Side-chain changes in a minibinder against a pilus subunit

The target is the fine tangled pili major subunit of Haemophilus ducreyi.

Target sequence: MRSKTITFPVLKLTGQSQALTNDMHKNADHTVPGLTVATGHLIAEALQMRLQGLNELALILKHAHWNVVGPQFIAVHEMLDSQVDEVRDFIDEIAERMATLGVAPNGLSGNLVETRQSPEYPLGRATAQDHLKLIDLYYSHNIEAHRVVLEHNGHLDPISEDLLVAQTRSLEKLQWFIRAHLDNGNGNI

Starting binder: GMTVEEMFARATAKFKSGTDDDAEVEELLRLIRTFNASATPAQAERVADLALQGDREDLAVALPFLAATSAFYSISRRRFGLRRR

Computed backbone of the complex, before any changes:
């Protein structure tokens, strides 16, 4: 006697739905006035690096928002969710600048996993202190990456430079909130 | 095949030419993406070394080349480290 197998629904693209994936097009043959196409698309590739980094940061912040326990729970639970919203606004700004420059932004999870430059954030319930110590490192990583792109690519497009400068200012402020919870009261973390 | 040094030199030449030709721009992006997908740490360091010997535009091209490698941070630290002795 054979036992029945339980199956979970799996999406398979077939026929015309699979053919739709073949109709999805690459980048535009143009960019913004005042840039060469090569410059506009090169800047967009640099912006893609930051899009990936911020997408991961938003996922990390939301993950910790769900998984903090213990002392300082409510303050950190609410603060992290507010920071997720700000980081998602930065993600949208980068993606739309890329689209404006003629390059399709790639915010898909497969690309994020394949190209991330940091270890995966650990799964687990932990105190606010433990989560915030790790989050501080991920903020530093993302701020440094923003500054590297600014240093080496910002001169190619002052408009993209201005966008990244503004975001860097905000990210440093968000990190200050993290560090304010880690500070022992005497300026020691 | 093409060495990573040749890939980088070809990409920088295409960028510096200021081309708007669709085929040339696609080749520039293809070189970047091919390097990102397959470069070893040693290959990434060789490209970083080449970029640091070049001008500002060489560095601008190198950064997307090194996007998936630790050499990404090495370029910035080595350049500023040399200035700040």
């Amino acid at each position: 006697m054979r036992s029945k197998t339980i199956t979970f629904p799996v999406l398979k693209l077939t026929g015309q739905s699979q053919a739709l994936t073949n109709d999805m097009h690459k980048n535009a043959d143009h960019t913004v006035p005042g840039l060469t196409v090569a410059t506009g698309h090169l800047i967009a590739e640099a912006l893609q690096m930051r899009l990936q980094g911020l997408n991961e940061l938003a996922l990390i912040l939301k993950h910790a928002h769900w998984n903090v326990v213990g002392p300082q729970f409510i303050a950190v639970h609410e603060m992290l969710d507010s920071q997720v919203d700000e980081v998602r606004d930065f993600i949208d700004e980068i993606a739309e600048r890329m689209a404006t420059l003629g390059v399709a932004p790639n915010g898909l999870s497969g690309n994020l996993v394949e190209t991330r430059q940091s270890p995966e954030y650990p799964l687990g319930r932990a105190t606010a202190q433990d989560h915030l110590k790790l989050i501080d490192l991920y903020y530093s990583h993302n701020i440094e990456a923003h500054r590297v792109v600014l240093e080496h690519n910002g001169h190619l497009d002052p408009i993209s430079e201005d966008l990244l400068v503004a975001q860097t200012r905000s990210l440093e402020k968000l990190q200050w909130f993290i560090r304010a919870h880690l500070d022992n009261g005497n300026g020691n973390i | 095949g093409m060495t990573v040094e040749e890939m980088f030199a070809r990409a920088t030449a295409k960028f510096k030419s200021g081309t708007d030709d669709d085929a040339e721009v696609e080749e520039l992006l293809r070189l970047i993406r091919t390097f990102n997908a397959s470069a070893t740490p040693a290959q990434a360091e060789r490209v970083a070394d080449l970029a640091l010997q070049g001008d500002r535009e060489d560095l601008a091209v190198a950064l997307p080349f090194l996007a998936a490698t630790s050499a990404f941070y090495s370029i910035s630290r080595r350049r500023f480290g040399l200035r700040r002795r």

All structures and outcomes below are predictions from a structural model, and none has been checked by experiment.

1. T19W, in a binder loop, scores below the starting design, which remains the incumbent. The threonine only grazes target A38, and with tryptophan the binder cannot be placed reliably. The bulky ring may not fit beside the target helix.

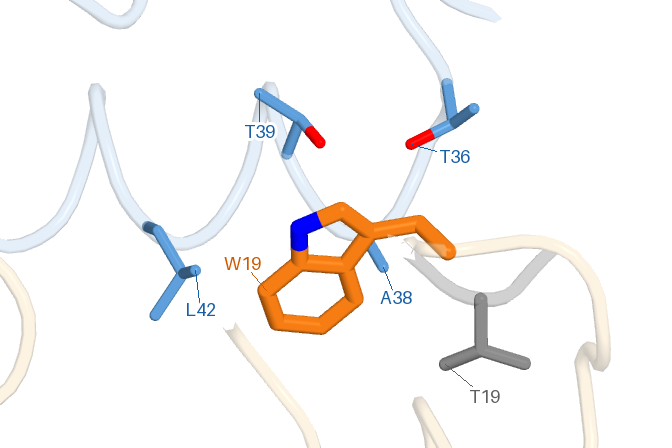
T19W near target T36, A38, T39 and L42, with the old binder overlaid on the new pose, the old side chain gray, the new one orange and target residues blue. Each close-up shows one of several predicted models, with close polar atoms joined by dashes; the text goes by what most predictions agree on, which may be fewer bonds.

2. F72G, in binder helix 5, scores about level with the incumbent and is not kept. The phenylalanine lies against target M49, Q117, A145 and V148, whereas glycine makes no lasting contact. New interactions elsewhere, including a salt bridge from binder R77 to target E144, may offset the lost packing.

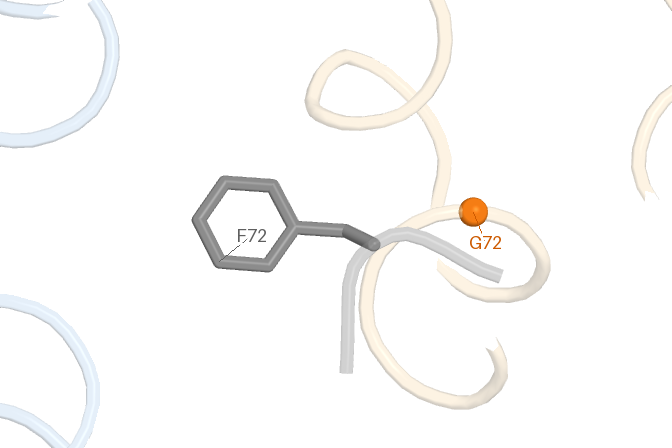
F72G in overlay, with no target residue near enough to draw.

3. L28F, in binder helix 2, makes no appreciable difference in silico, so leucine stays. It only brushes target A38, and the pose with phenylalanine is too uncertain to show whether the larger hydrophobic group reaches further.

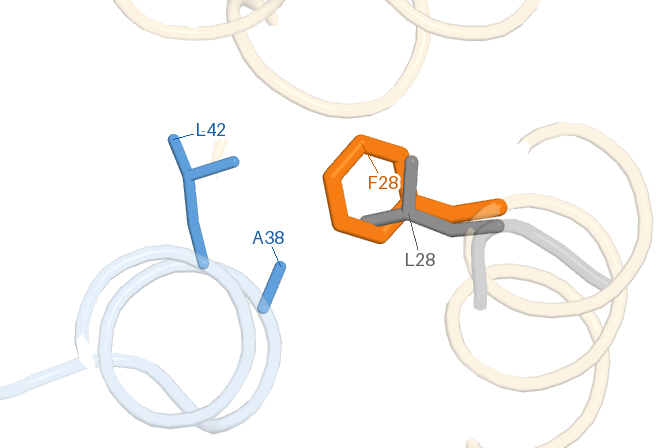
L28F beside target A38 and L42.

4. I32W, also in helix 2, is predicted to weaken binding and is dropped. The isoleucine makes marginal contact with target L42, and the mutant has no dependable pose. Crowding by the larger side chain is one possible cause.

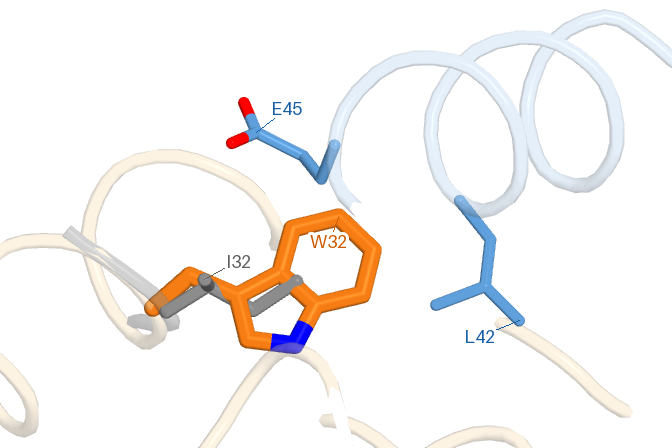
I32W beside target L42 and E45.

5. L28Y+A60G, in binder helices 2 and 4, underperforms in silico and is set aside. In the incumbent, L28 skims target A38, and the backbone of A60 hydrogen-bonds to target N153. The mutant's placement is uncertain. Glycine may loosen the helix, or the tyrosine hydroxyl may be costly to bury, but the round cannot separate these effects.

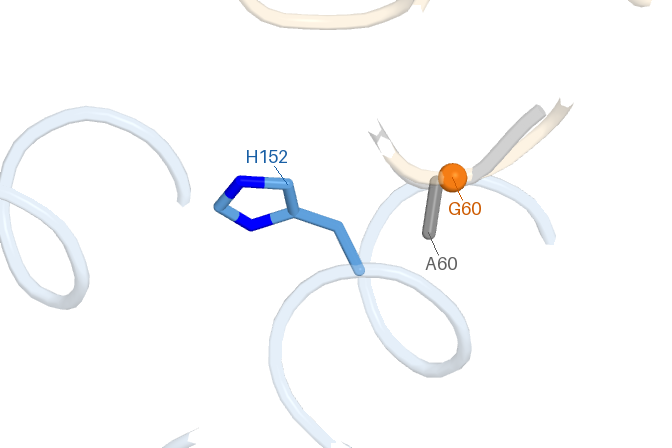
A60G in overlay, near target H152.

6. D22N+A60F, again in helices 2 and 4, scores on a par with the incumbent and is not adopted. Asparagine removes a negative charge close to target D29, while phenylalanine adds bulk where the binder backbone bonds to target N153. With no trustworthy pose, it is unclear whether both mutations are neutral or they cancel out.

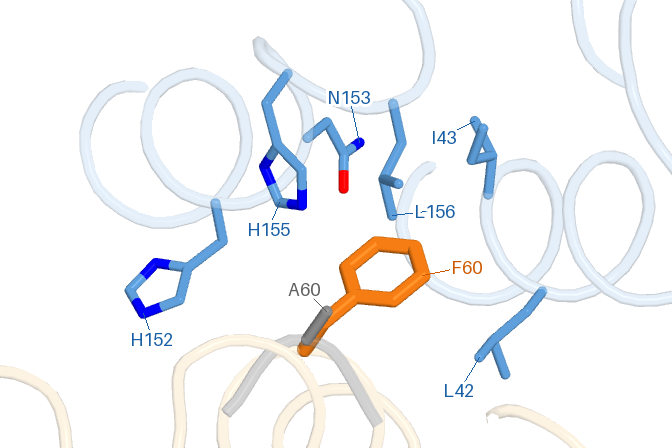
A60F among target L42, I43, H152, N153, H155 and L156.

7. R33N, in binder helix 2, is predicted to weaken binding, and arginine is retained. It forms a salt bridge with target E45 that the shorter, neutral asparagine cannot reproduce. Losing that pairing is a likely cause, although the mutant's pose is unresolved.

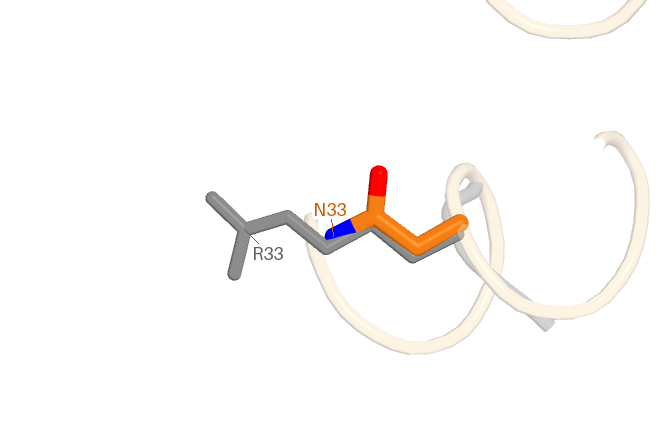
R33N in overlay, with no target residue within drawing range.

8. Y73R, in binder helix 5, scores slightly above the incumbent and replaces it. The tyrosine hydrogen-bonds to target H141 and rests against it and E144. Arginine finds no stable partner here, and binder F72 and S76 lose contact with target A145 and V148, respectively. The contacts do not explain the small gain.

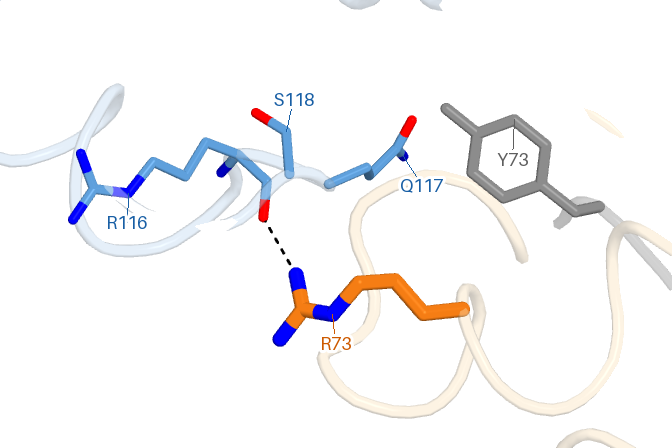
Y73R in overlay, near target R116, Q117 and S118.

9. D22P+A68G is predicted to strengthen binding greatly, and both mutations are carried forward. In binder helix 2, proline keeps the contact with target D29 without the aspartate's like charge. In a binder loop, alanine grazes target T115 and Q117, while glycine holds no contact. Relief of repulsion may help, though removing the same charge alongside A60F brings no gain in round 6. Proline's rigidity or glycine's flexibility could also matter, and neither mutation can be credited alone.

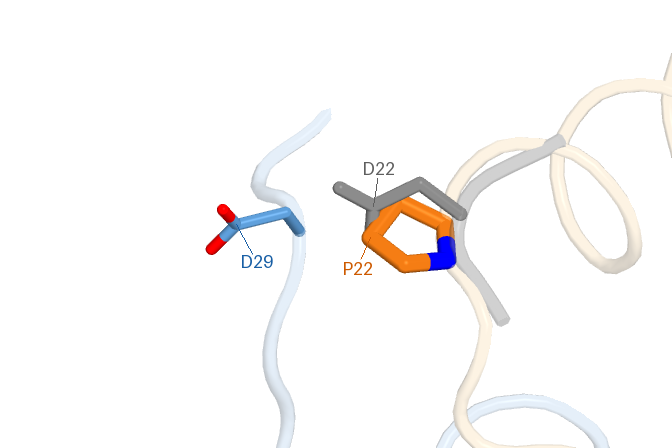
D22P beside target D29.

10. L59Q, in binder helix 4, leaves predicted binding about unchanged and is not kept. Both side chains only brush target H152, which suggests a peripheral position that tolerates a polar group. Elsewhere, some contacts form and others break.

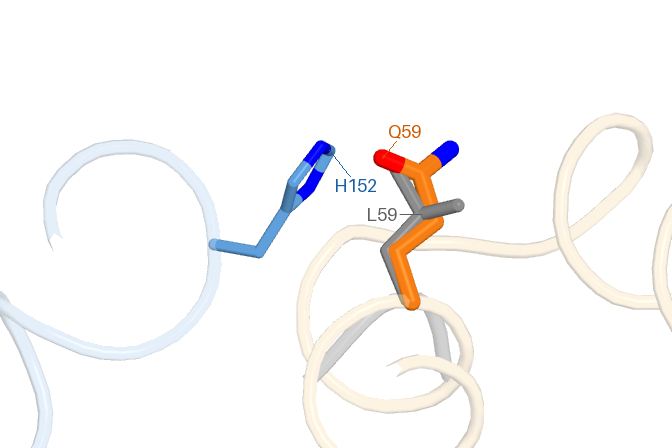
L59Q beside target H152.

11. R56E+F80L scores below the incumbent and is discarded. In binder helix 4, R56 lies against target H155 and hydrogen-bonds to it; glutamate does neither, and binder E57 also loses its bond to that histidine. In the binder's tail, F80 meets target H152 through packing and a backbone hydrogen bond, whereas leucine only skims target R147 and E151. Either loss could account for the result.

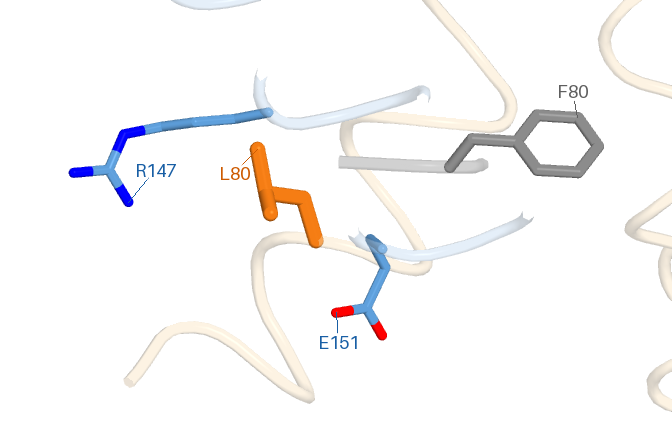
F80L in overlay, near target R147 and E151.

12. R73V, in binder helix 5, underperforms in silico, so arginine stays. In the current incumbent, R73 hydrogen-bonds to the backbone of target R116 and engages target Q117 through packing and a backbone hydrogen bond. Valine keeps none of this, and binder A67 also loses its bond to target Q117. A short, branched side chain probably lacks the reach and polarity for this target loop.

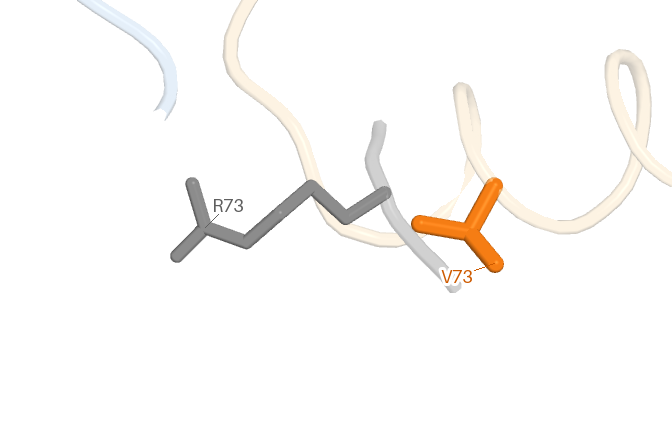
R73V in overlay, with no target residue close enough to appear.

13. V25W+L82Q scores far below the incumbent and is dropped. V25, in binder helix 2, nestles against target V37, A38 and H41, while L82 in the binder's tail leans on target R147. The mutant cannot be positioned with confidence. Tryptophan plausibly overfills the valine's site, but the polar glutamine may contribute too.

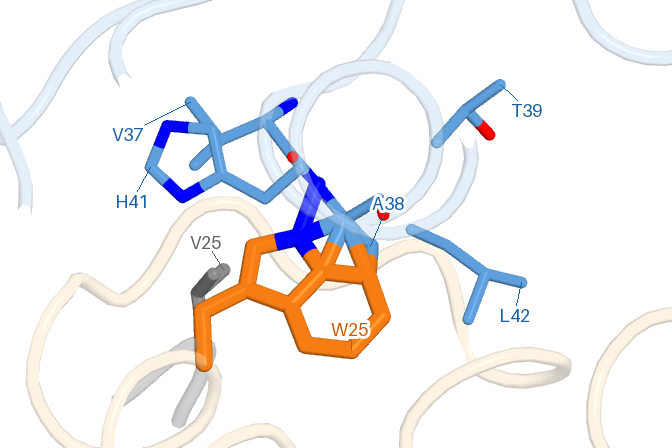
V25W among target V37, A38, T39, H41 and L42.

14. F72N, in binder helix 5, is predicted to weaken binding and is not adopted. The ring now rests on target Q117, a contact that asparagine fails to hold. Binder R33, R56 and A60 also lose their polar links to target E45, H155 and N153, respectively. Since glycine is tolerated in round 2, losing the ring is an incomplete explanation; asparagine itself or the changed background may unsettle the wider interface.

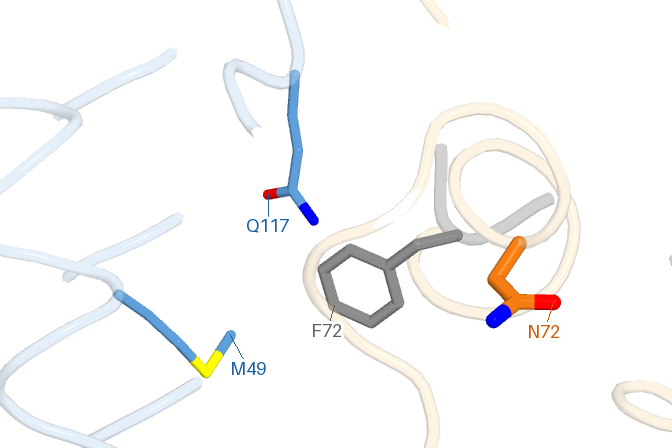
F72N beside target M49 and Q117.

15. S76V, also in helix 5, outperforms the incumbent in silico and is kept. Serine has no consistent partner at this stage, whereas valine sits against target V148, and binder T69 gains a backbone hydrogen bond to target Q117. Matching a small hydrophobic side chain to a hydrophobic neighbor is the likely benefit.

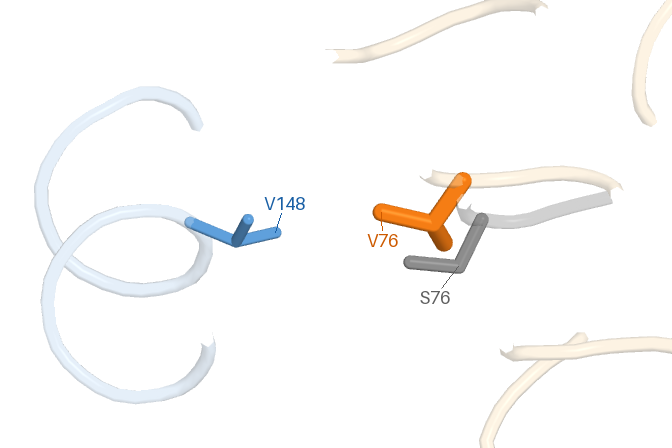
S76V beside target V148.

The best design overall carries D22P+A68G+Y73R+S76V. It scores far above the starting binder, and its interface is predicted with moderate confidence.

Final binder: GMTVEEMFARATAKFKSGTDDPAEVEELLRLIRTFNASATPAQAERVADLALQGDREDLAVALPFLAGTSAFRSIVRRRFGLRRR

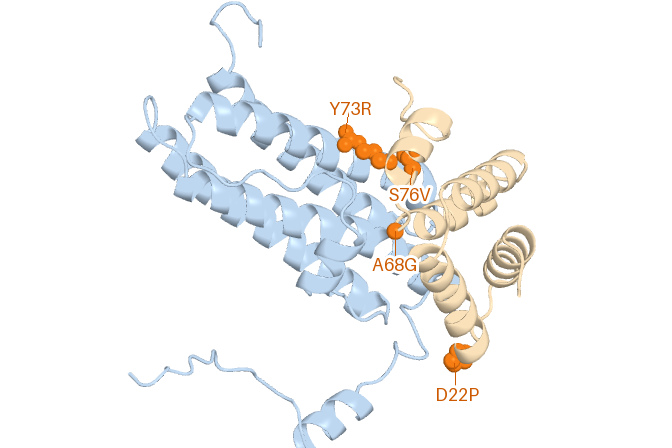
The final complex, with the target pale blue, the binder pale orange and side chains that differ from the start shown as orange spheres.

Against this target, the predictions favor hydrophobic packing on its helices, flanked by polar contacts. Binder F15, V25, L29 and P64 cover target residues between V37 and A46, while binder L63 and V76 meet target V148. Of these binder positions, only 76 is tested alone, and there valine is preferred to serine.

Among the polar contacts, the predictions favor arginine at binder position 33, opposite target E45, and at 73, where it ranks slightly above tyrosine and plainly above valine, although its partners vary. They also support keeping binder R56 and F80 against target H155 and H152, and pairing binder P22, uncharged beside target D29, with G68 in the binder loop.

The changes they disfavor in the binder are tryptophan at 19 or 32, asparagine at 33 or 72, and the combinations L28Y+A60G, R56E+F80L and especially V25W+L82Q.